# Single-residue edits to a minibinder against a Bacillota HIT-like protein

The target was a HIT-like protein from Bacillota.

Target sequence: MCLICDNQLFHGYTLFLYKHHGDKTELFHLDPTERAKFLEEMTIVAEAVSRAFGAEKINYELLGMGDAHLHWHLLPRVNGDIENYGNNGRGPVWWYPMEKMYSDDNKPSEEQLADMKSRLLE

Starting binder sequence: SNEMLVTVGENGVMLLADKKKDGTYDIAVKDRKKPNERKIFKTLDDALAFAKSKGADEKEVKDFLQ

Predicted complex (target, then binder):
Amino acid sequence: MCLICDNQLFHGYTLFLYKHHGDKTELFHLDPTERAKFLEEMTIVAEAVSRAFGAEKINYELLGMGDAHLHWHLLPRVNGDIENYGNNGRGPVWWYPMEKMYSDDNKPSEEQLADMKSRLLE
Amino acid sequence: SNEMLVTVGENGVMLLADKKKDGTYDIAVKDRKKPNERKIFKTLDDALAFAKSKGADEKEVKDFLQ
């Protein structure tokens, strides 16, 4: 399952979730065909998001210390997107203060979601 | 909801789905081989039938939209 999530601090921020719940919580738990499909599908979404939202880089995070379920964070980055963090925001996104990261101000409106859908369709 | 489902098939067909505040379902499909489609449905069942007809996993779409 892939979601344009309810946090849009980084415009186009996307969660890409492994579709099966269970004991497969590491990439090496997936058989090679399933792992290749998981990576390929994530890559297709990352490219679409990069084009739609003008990312200079995608930051990819696959962590799991909070939620062990396999899920990619796709973080579209542009220069100046976060202030006063690392050298012009060049530090790891995971260390950015959670209060600022998940502020209610970052939640997309219905109109913003419609615009994002239009961009992804182009 | 403040989220949108994005699902991608093996051939790069992209389905975009969300439930609007008025209770309708906004479903769009990007297929590189065909014109894009975007439709509004009044019922979940009609939205799911359309999504299934485009190759989406009905359970995934239902679990997100309900």

Nothing was tested in the laboratory, and all structures and effects on binding are model predictions.

## 1. N2H

The N2H edit, in the binder's N-terminal loop, was computed to be unfavorable. N2 had rested against target P108 and hydrogen-bonded to its backbone, whereas histidine lay against target L113. Binder K21 also lost its backbone hydrogen bond to target E110, and binder A28 lost contact with target K117. The small amide probably suited this arrangement better than the ring. The starting design remained the parent.

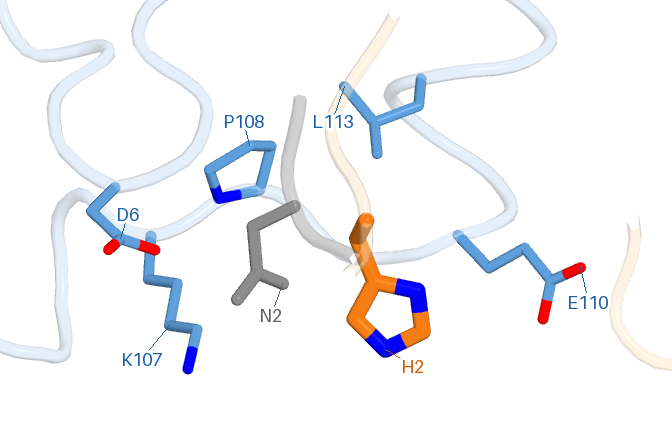
N2H is shown with the old side chain in gray, the new one in orange, and target D6, K107, P108, E110 and L113 in blue. Dashes in these pictures mark polar contacts in a single prediction; the text counts only contacts that most of the models share.

## 2. E10L

E10L, in the binder's first strand, left predicted affinity essentially unchanged. Neither glutamate nor leucine made a persistent contact with the target, which may explain why trading a charge for a hydrophobic group mattered so little. The edit was not kept.

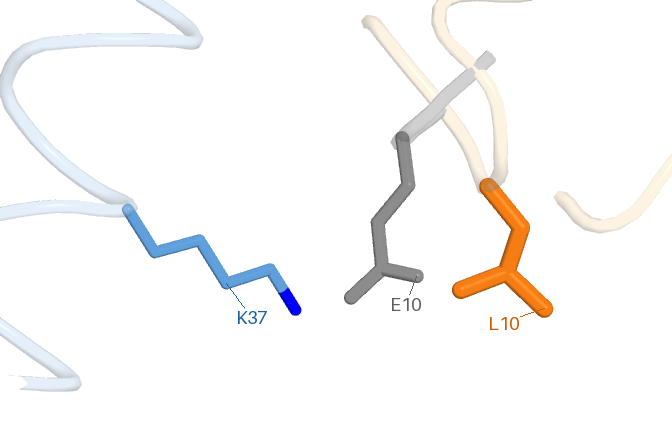
The E10L site is shown with target K37.

## 3. K20T

Replacing K20 with threonine in the second strand was expected to reduce affinity. The lysine had only grazed target E110, and threonine made no lasting contact. Binder K21 lost its backbone hydrogen bond to E110, and binder E3 drew away from target C5 and D6. A long, positive side chain may have helped hold this region near the acidic E110. The parent was retained.

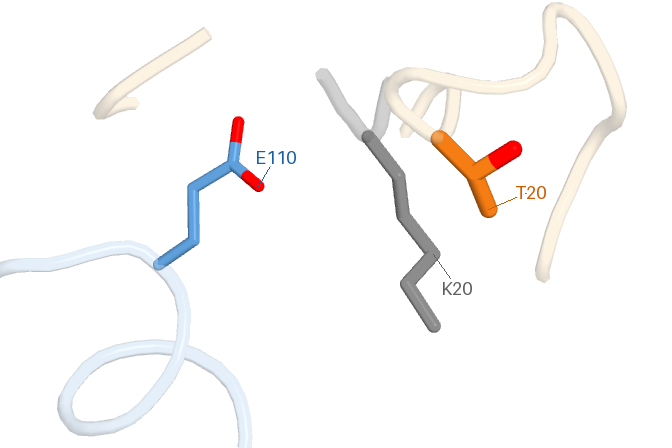
The K20T site is shown with target E110.

## 4. M14L

M14L, also in the second strand, was computed to be favorable and became the new parent. Methionine had contacted target A48, while leucine reached both A48 and L120. The branched side chain plausibly fitted better between these nonpolar helical residues. The gain came despite lost contacts between binder L5 and target M1, binder K21 and target E110, and binder D26 and target K117.

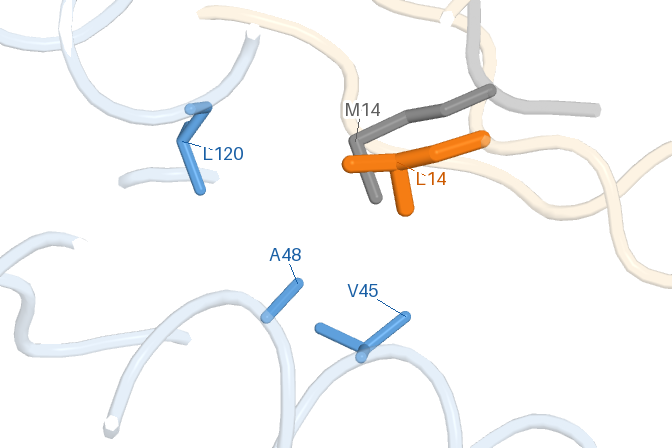
The M14L site is shown with target V45, A48 and L120.

## 5. L5F

The L5F variant was expected to have lower affinity than the parent. Leucine, in the first strand, had lightly brushed target M1, C2 and L3, whereas phenylalanine settled against M1 alone. The rigid ring may have been awkward beside the target's N-terminal strand, although the contacts did not establish a cause. Leucine was retained.

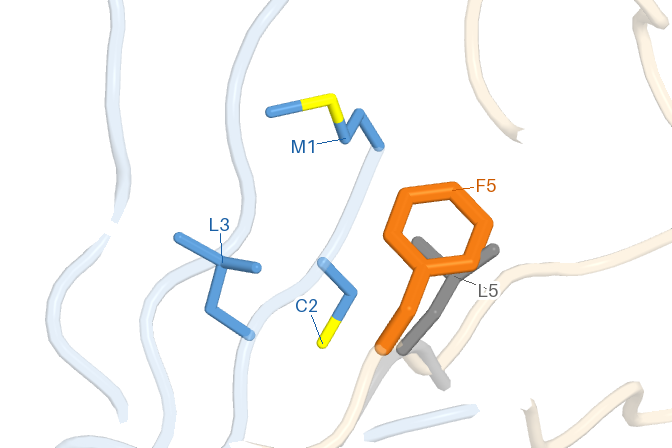
The L5F site is shown with target M1, C2 and L3.

## 6. K30V

K30V, in the third strand, was computed to be unfavorable and was dropped. Lysine had lain against target L121 and hydrogen-bonded to the backbone of E122. Valine had no stable contact, and the binder adopted a different orientation. The lysine's reach and amino group apparently mattered more than any repulsion from the nearby positive charge of target R51.

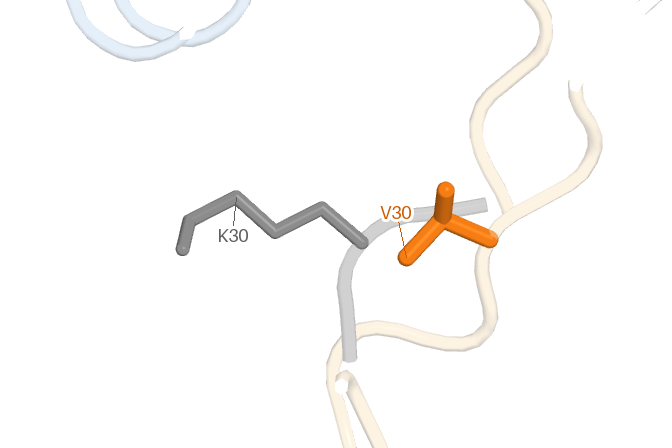
K30V is shown with the old binder superimposed on the new pose and no target residue near enough to draw.

## 7. G9L

G9L, in the first strand, was expected to enhance affinity and was carried forward. Neither residue engaged the target consistently, but the binder moved. Binder N2 left target P108 and took over from binder M4 as the backbone partner of target I4. Binder S1 gained a backbone hydrogen bond to target K117, and binder E3 was no longer close to the like charge of target D6. Replacing a flexible glycine may have stiffened the strand and indirectly favored this new pairing.

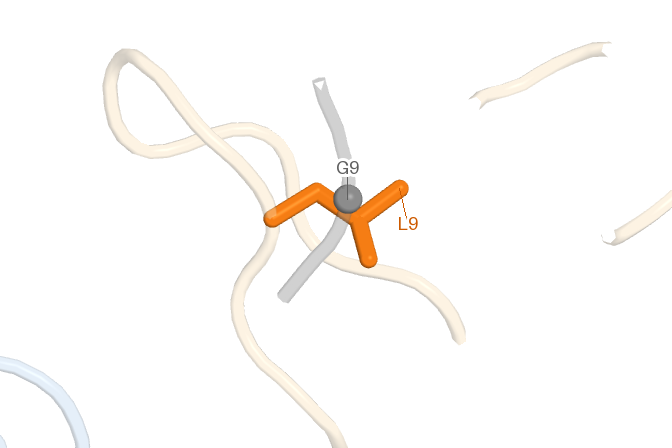
G9L is shown with the old binder overlaid on the new pose and no target residue within drawing range.

## 8. N2E

Glutamate at position 2 was computed to be unfavorable, so N2E was discarded. Binder E2 preserved the backbone pairing with target I4 and the contact with L113, and it added a contact with target L3. It lacked the further hydrogen bond that asparagine had made to the I4 backbone. An amide can donate such a bond and a carboxylate cannot. As with histidine earlier, the loss of a hydrogen bond to the target backbone was a likely cause.

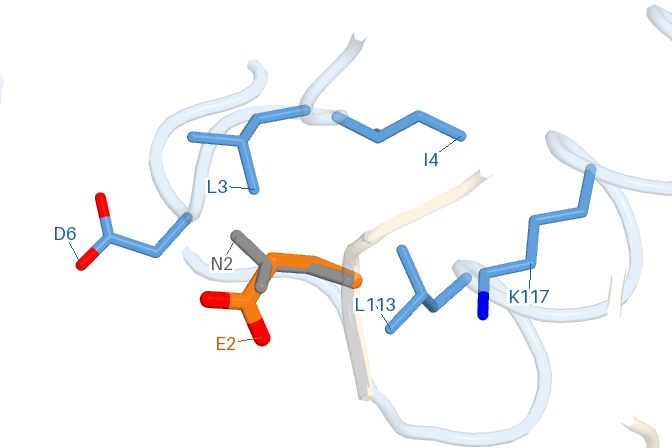
The N2E site is shown with target L3, I4, D6, L113 and K117.

## 9. T7L

An increase in affinity was expected for T7L, which joined M14L and G9L in the parent. Neither threonine nor leucine at this first-strand position held a contact with the target. The contacts therefore did not explain the gain, which may have arisen within the binder itself.

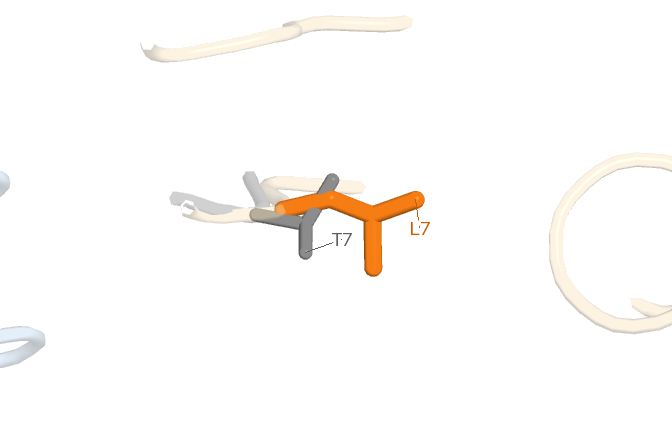
The T7L site is shown with no target residue close enough to draw.

## 10. R38K

R38K, in the fourth strand, was computed to be strongly unfavorable and was not adopted. Arginine had hydrogen-bonded to target S118, lain against L121 and formed a salt bridge with E122. Lysine kept only the L121 contact. Positive charge alone was thus insufficient, probably because the longer arginine, with its broad guanidinium group, could span both polar partners.

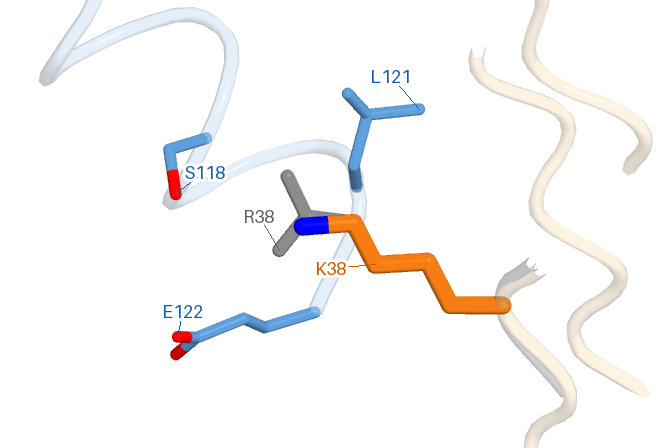
The R38K site is shown with target S118, L121 and E122.

## 11. S1F

Changing the binder's first residue from serine to phenylalanine was expected to reduce affinity sharply. Both residues made the same backbone hydrogen bond to target K117, so the contacts did not account for the size of the effect. The aromatic ring found no partner on the target and may have been poorly accommodated at the chain's end. Serine stayed.

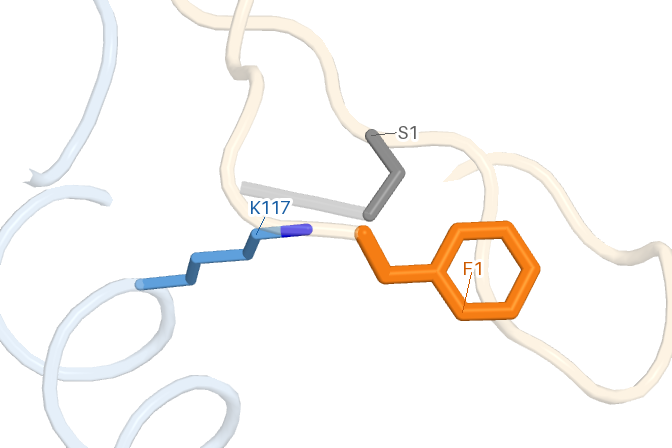
The S1F site is shown with target K117.

## 12. R38A

The R38A edit was computed to be highly unfavorable, and the parent was kept. Alanine lost the arginine's interactions with target S118, L121 and E122, presumably because a methyl group could not reach them. A new contact between binder V6 and target V45 did not compensate.

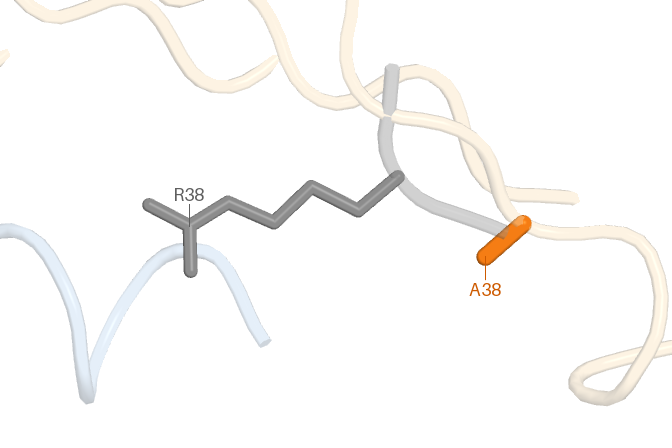
R38A is shown with the old binder superimposed on the new pose and no target residue close enough to draw.

## 13. V8I

Lower affinity was expected for V8I, in the first strand, and the edit was set aside. Isoleucine contacted target E41 and I44, just as valine had. The added carbon gained no new partner and may have crowded the target helix, though the contact pattern alone offered no explanation.

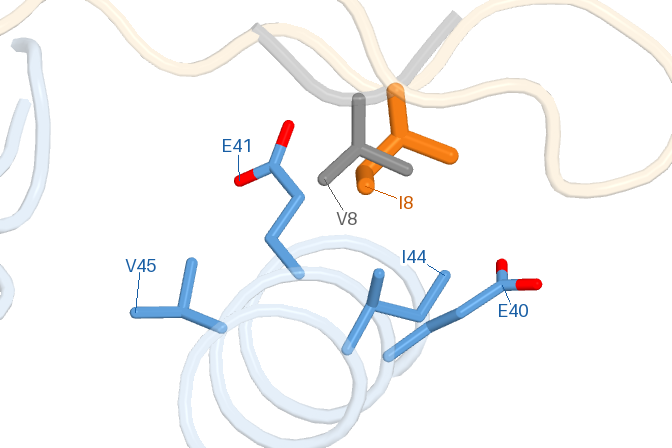
The V8I site is shown with target E40, E41, I44 and V45.

## 14. R32V

R32V, in the loop after the third strand, was computed to be unfavorable. Arginine had formed a salt bridge with target E47, whereas the short, uncharged valine had no sustained contact. Loss of this charge pair was the simplest explanation, and arginine was retained.

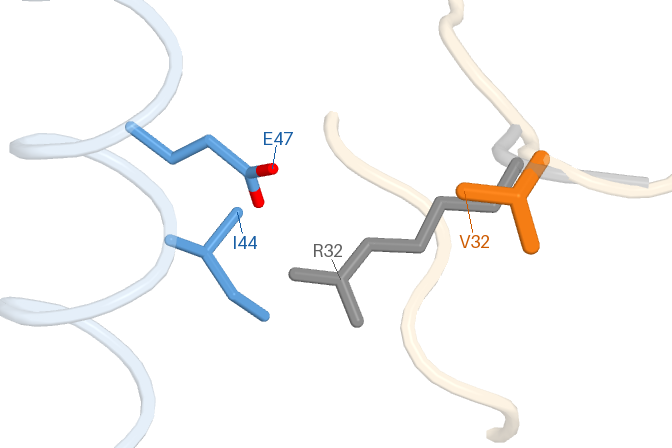
The R32V site is shown with target I44 and E47.

## 15. V6I

The first-strand edit V6I was expected to reduce affinity and was not carried forward. Isoleucine kept the valine's contact with target C2 and also reached target V45. The extra hydrophobic contact was evidently not enough. As at position 8, the larger side chain may have strained a site that valine already filled.

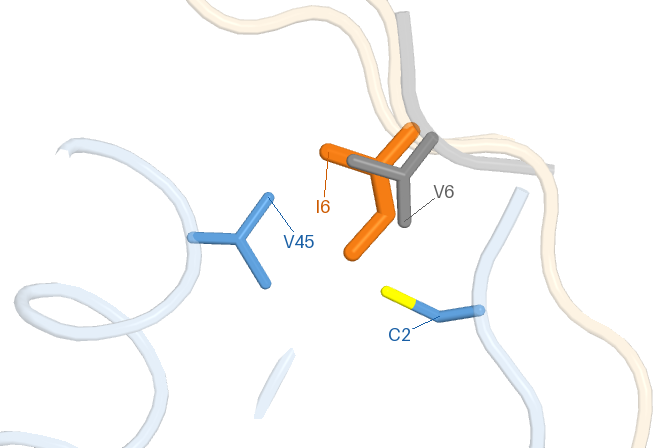
The V6I site is shown with target C2 and V45.

## 16. R38L

Leucine at position 38 was computed to be markedly unfavorable, leaving the parent unchanged. R38L removed the polar interactions with target S118 and E122 and left only a glancing contact with L121. Binder K30 also lost its hydrogen bond to the backbone of target L120, while binder V6 again reached target V45. Lysine, alanine and leucine all lacked the bonds to S118 and E122, which suggested that these bonds were the arginine's main contribution.

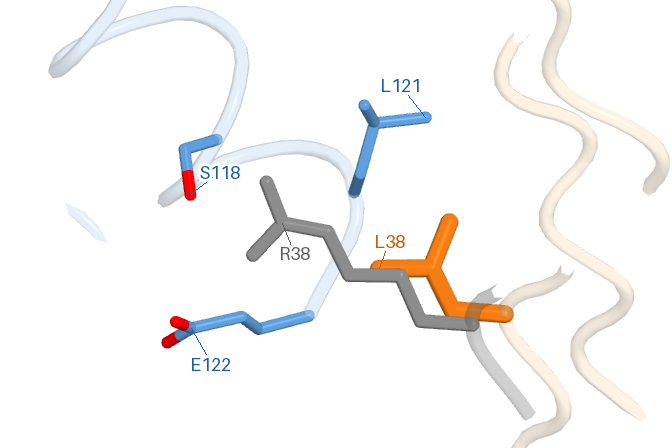
The R38L site is shown with target S118, L121 and E122.

## 17. D18S

D18S, in the second strand, was computed to be roughly neutral and was not kept. Aspartate had lain against target K117 and formed a salt bridge with it, and serine made a hydrogen bond to that lysine instead. The binder slid toward its earlier arrangement: its N2 returned from target I4 to P108, its E3 regained target C5, and its S1 lost the bond to target K117. These gains and losses may have balanced.

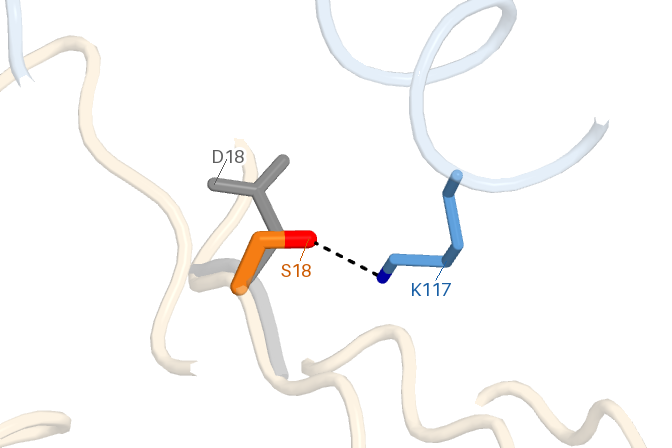
D18S is shown with target K117 and the old binder overlaid on the new pose.

## Final design and what the target favors

The best design carried T7L, G9L and M14L. It was computed to be far more favorable than the starting design, and its interface was predicted with confidence.

Final binder sequence: SNEMLVLVLENGVLLLADKKKDGTYDIAVKDRKKPNERKIFKTLDDALAFAKSKGADEKEVKDFLQ

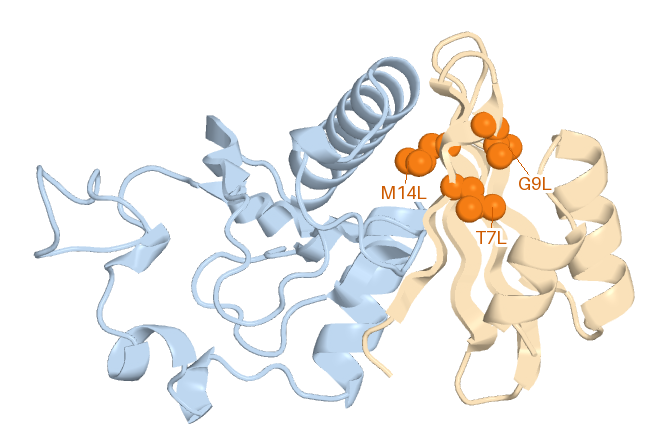
The final complex is shown with the target in pale blue, the binder in pale orange, and the side chains that differ from the start as orange spheres.

The predictions favored a binder that paired with the target's N-terminal strand, here through backbone hydrogen bonds from binder N2 to target I4 and from binder M4 to target C2. Beside this pairing, binder M4, L14 and L16 covered nonpolar helical surface at target I44, L120 and L121. Leucine was preferred to methionine at binder position 14, and valine to isoleucine at positions 6 and 8. Leucine was also favored at positions 7 and 9, apparently through indirect effects.

Long, basic side chains were favored for the polar contacts. Binder R38, bridging target S118 and E122, tolerated none of the replacements tried. Binder K30 bonded to the target's C-terminal backbone, and binder R32 paired with target E47. Facing target K117, either aspartate or serine served at binder position 18.

The predictions argued against shortening these basic residues, replacing the amide at binder position 2, or placing phenylalanine at positions 1 and 5. They favored preserving well-placed polar bonds over adding bulk for extra contact.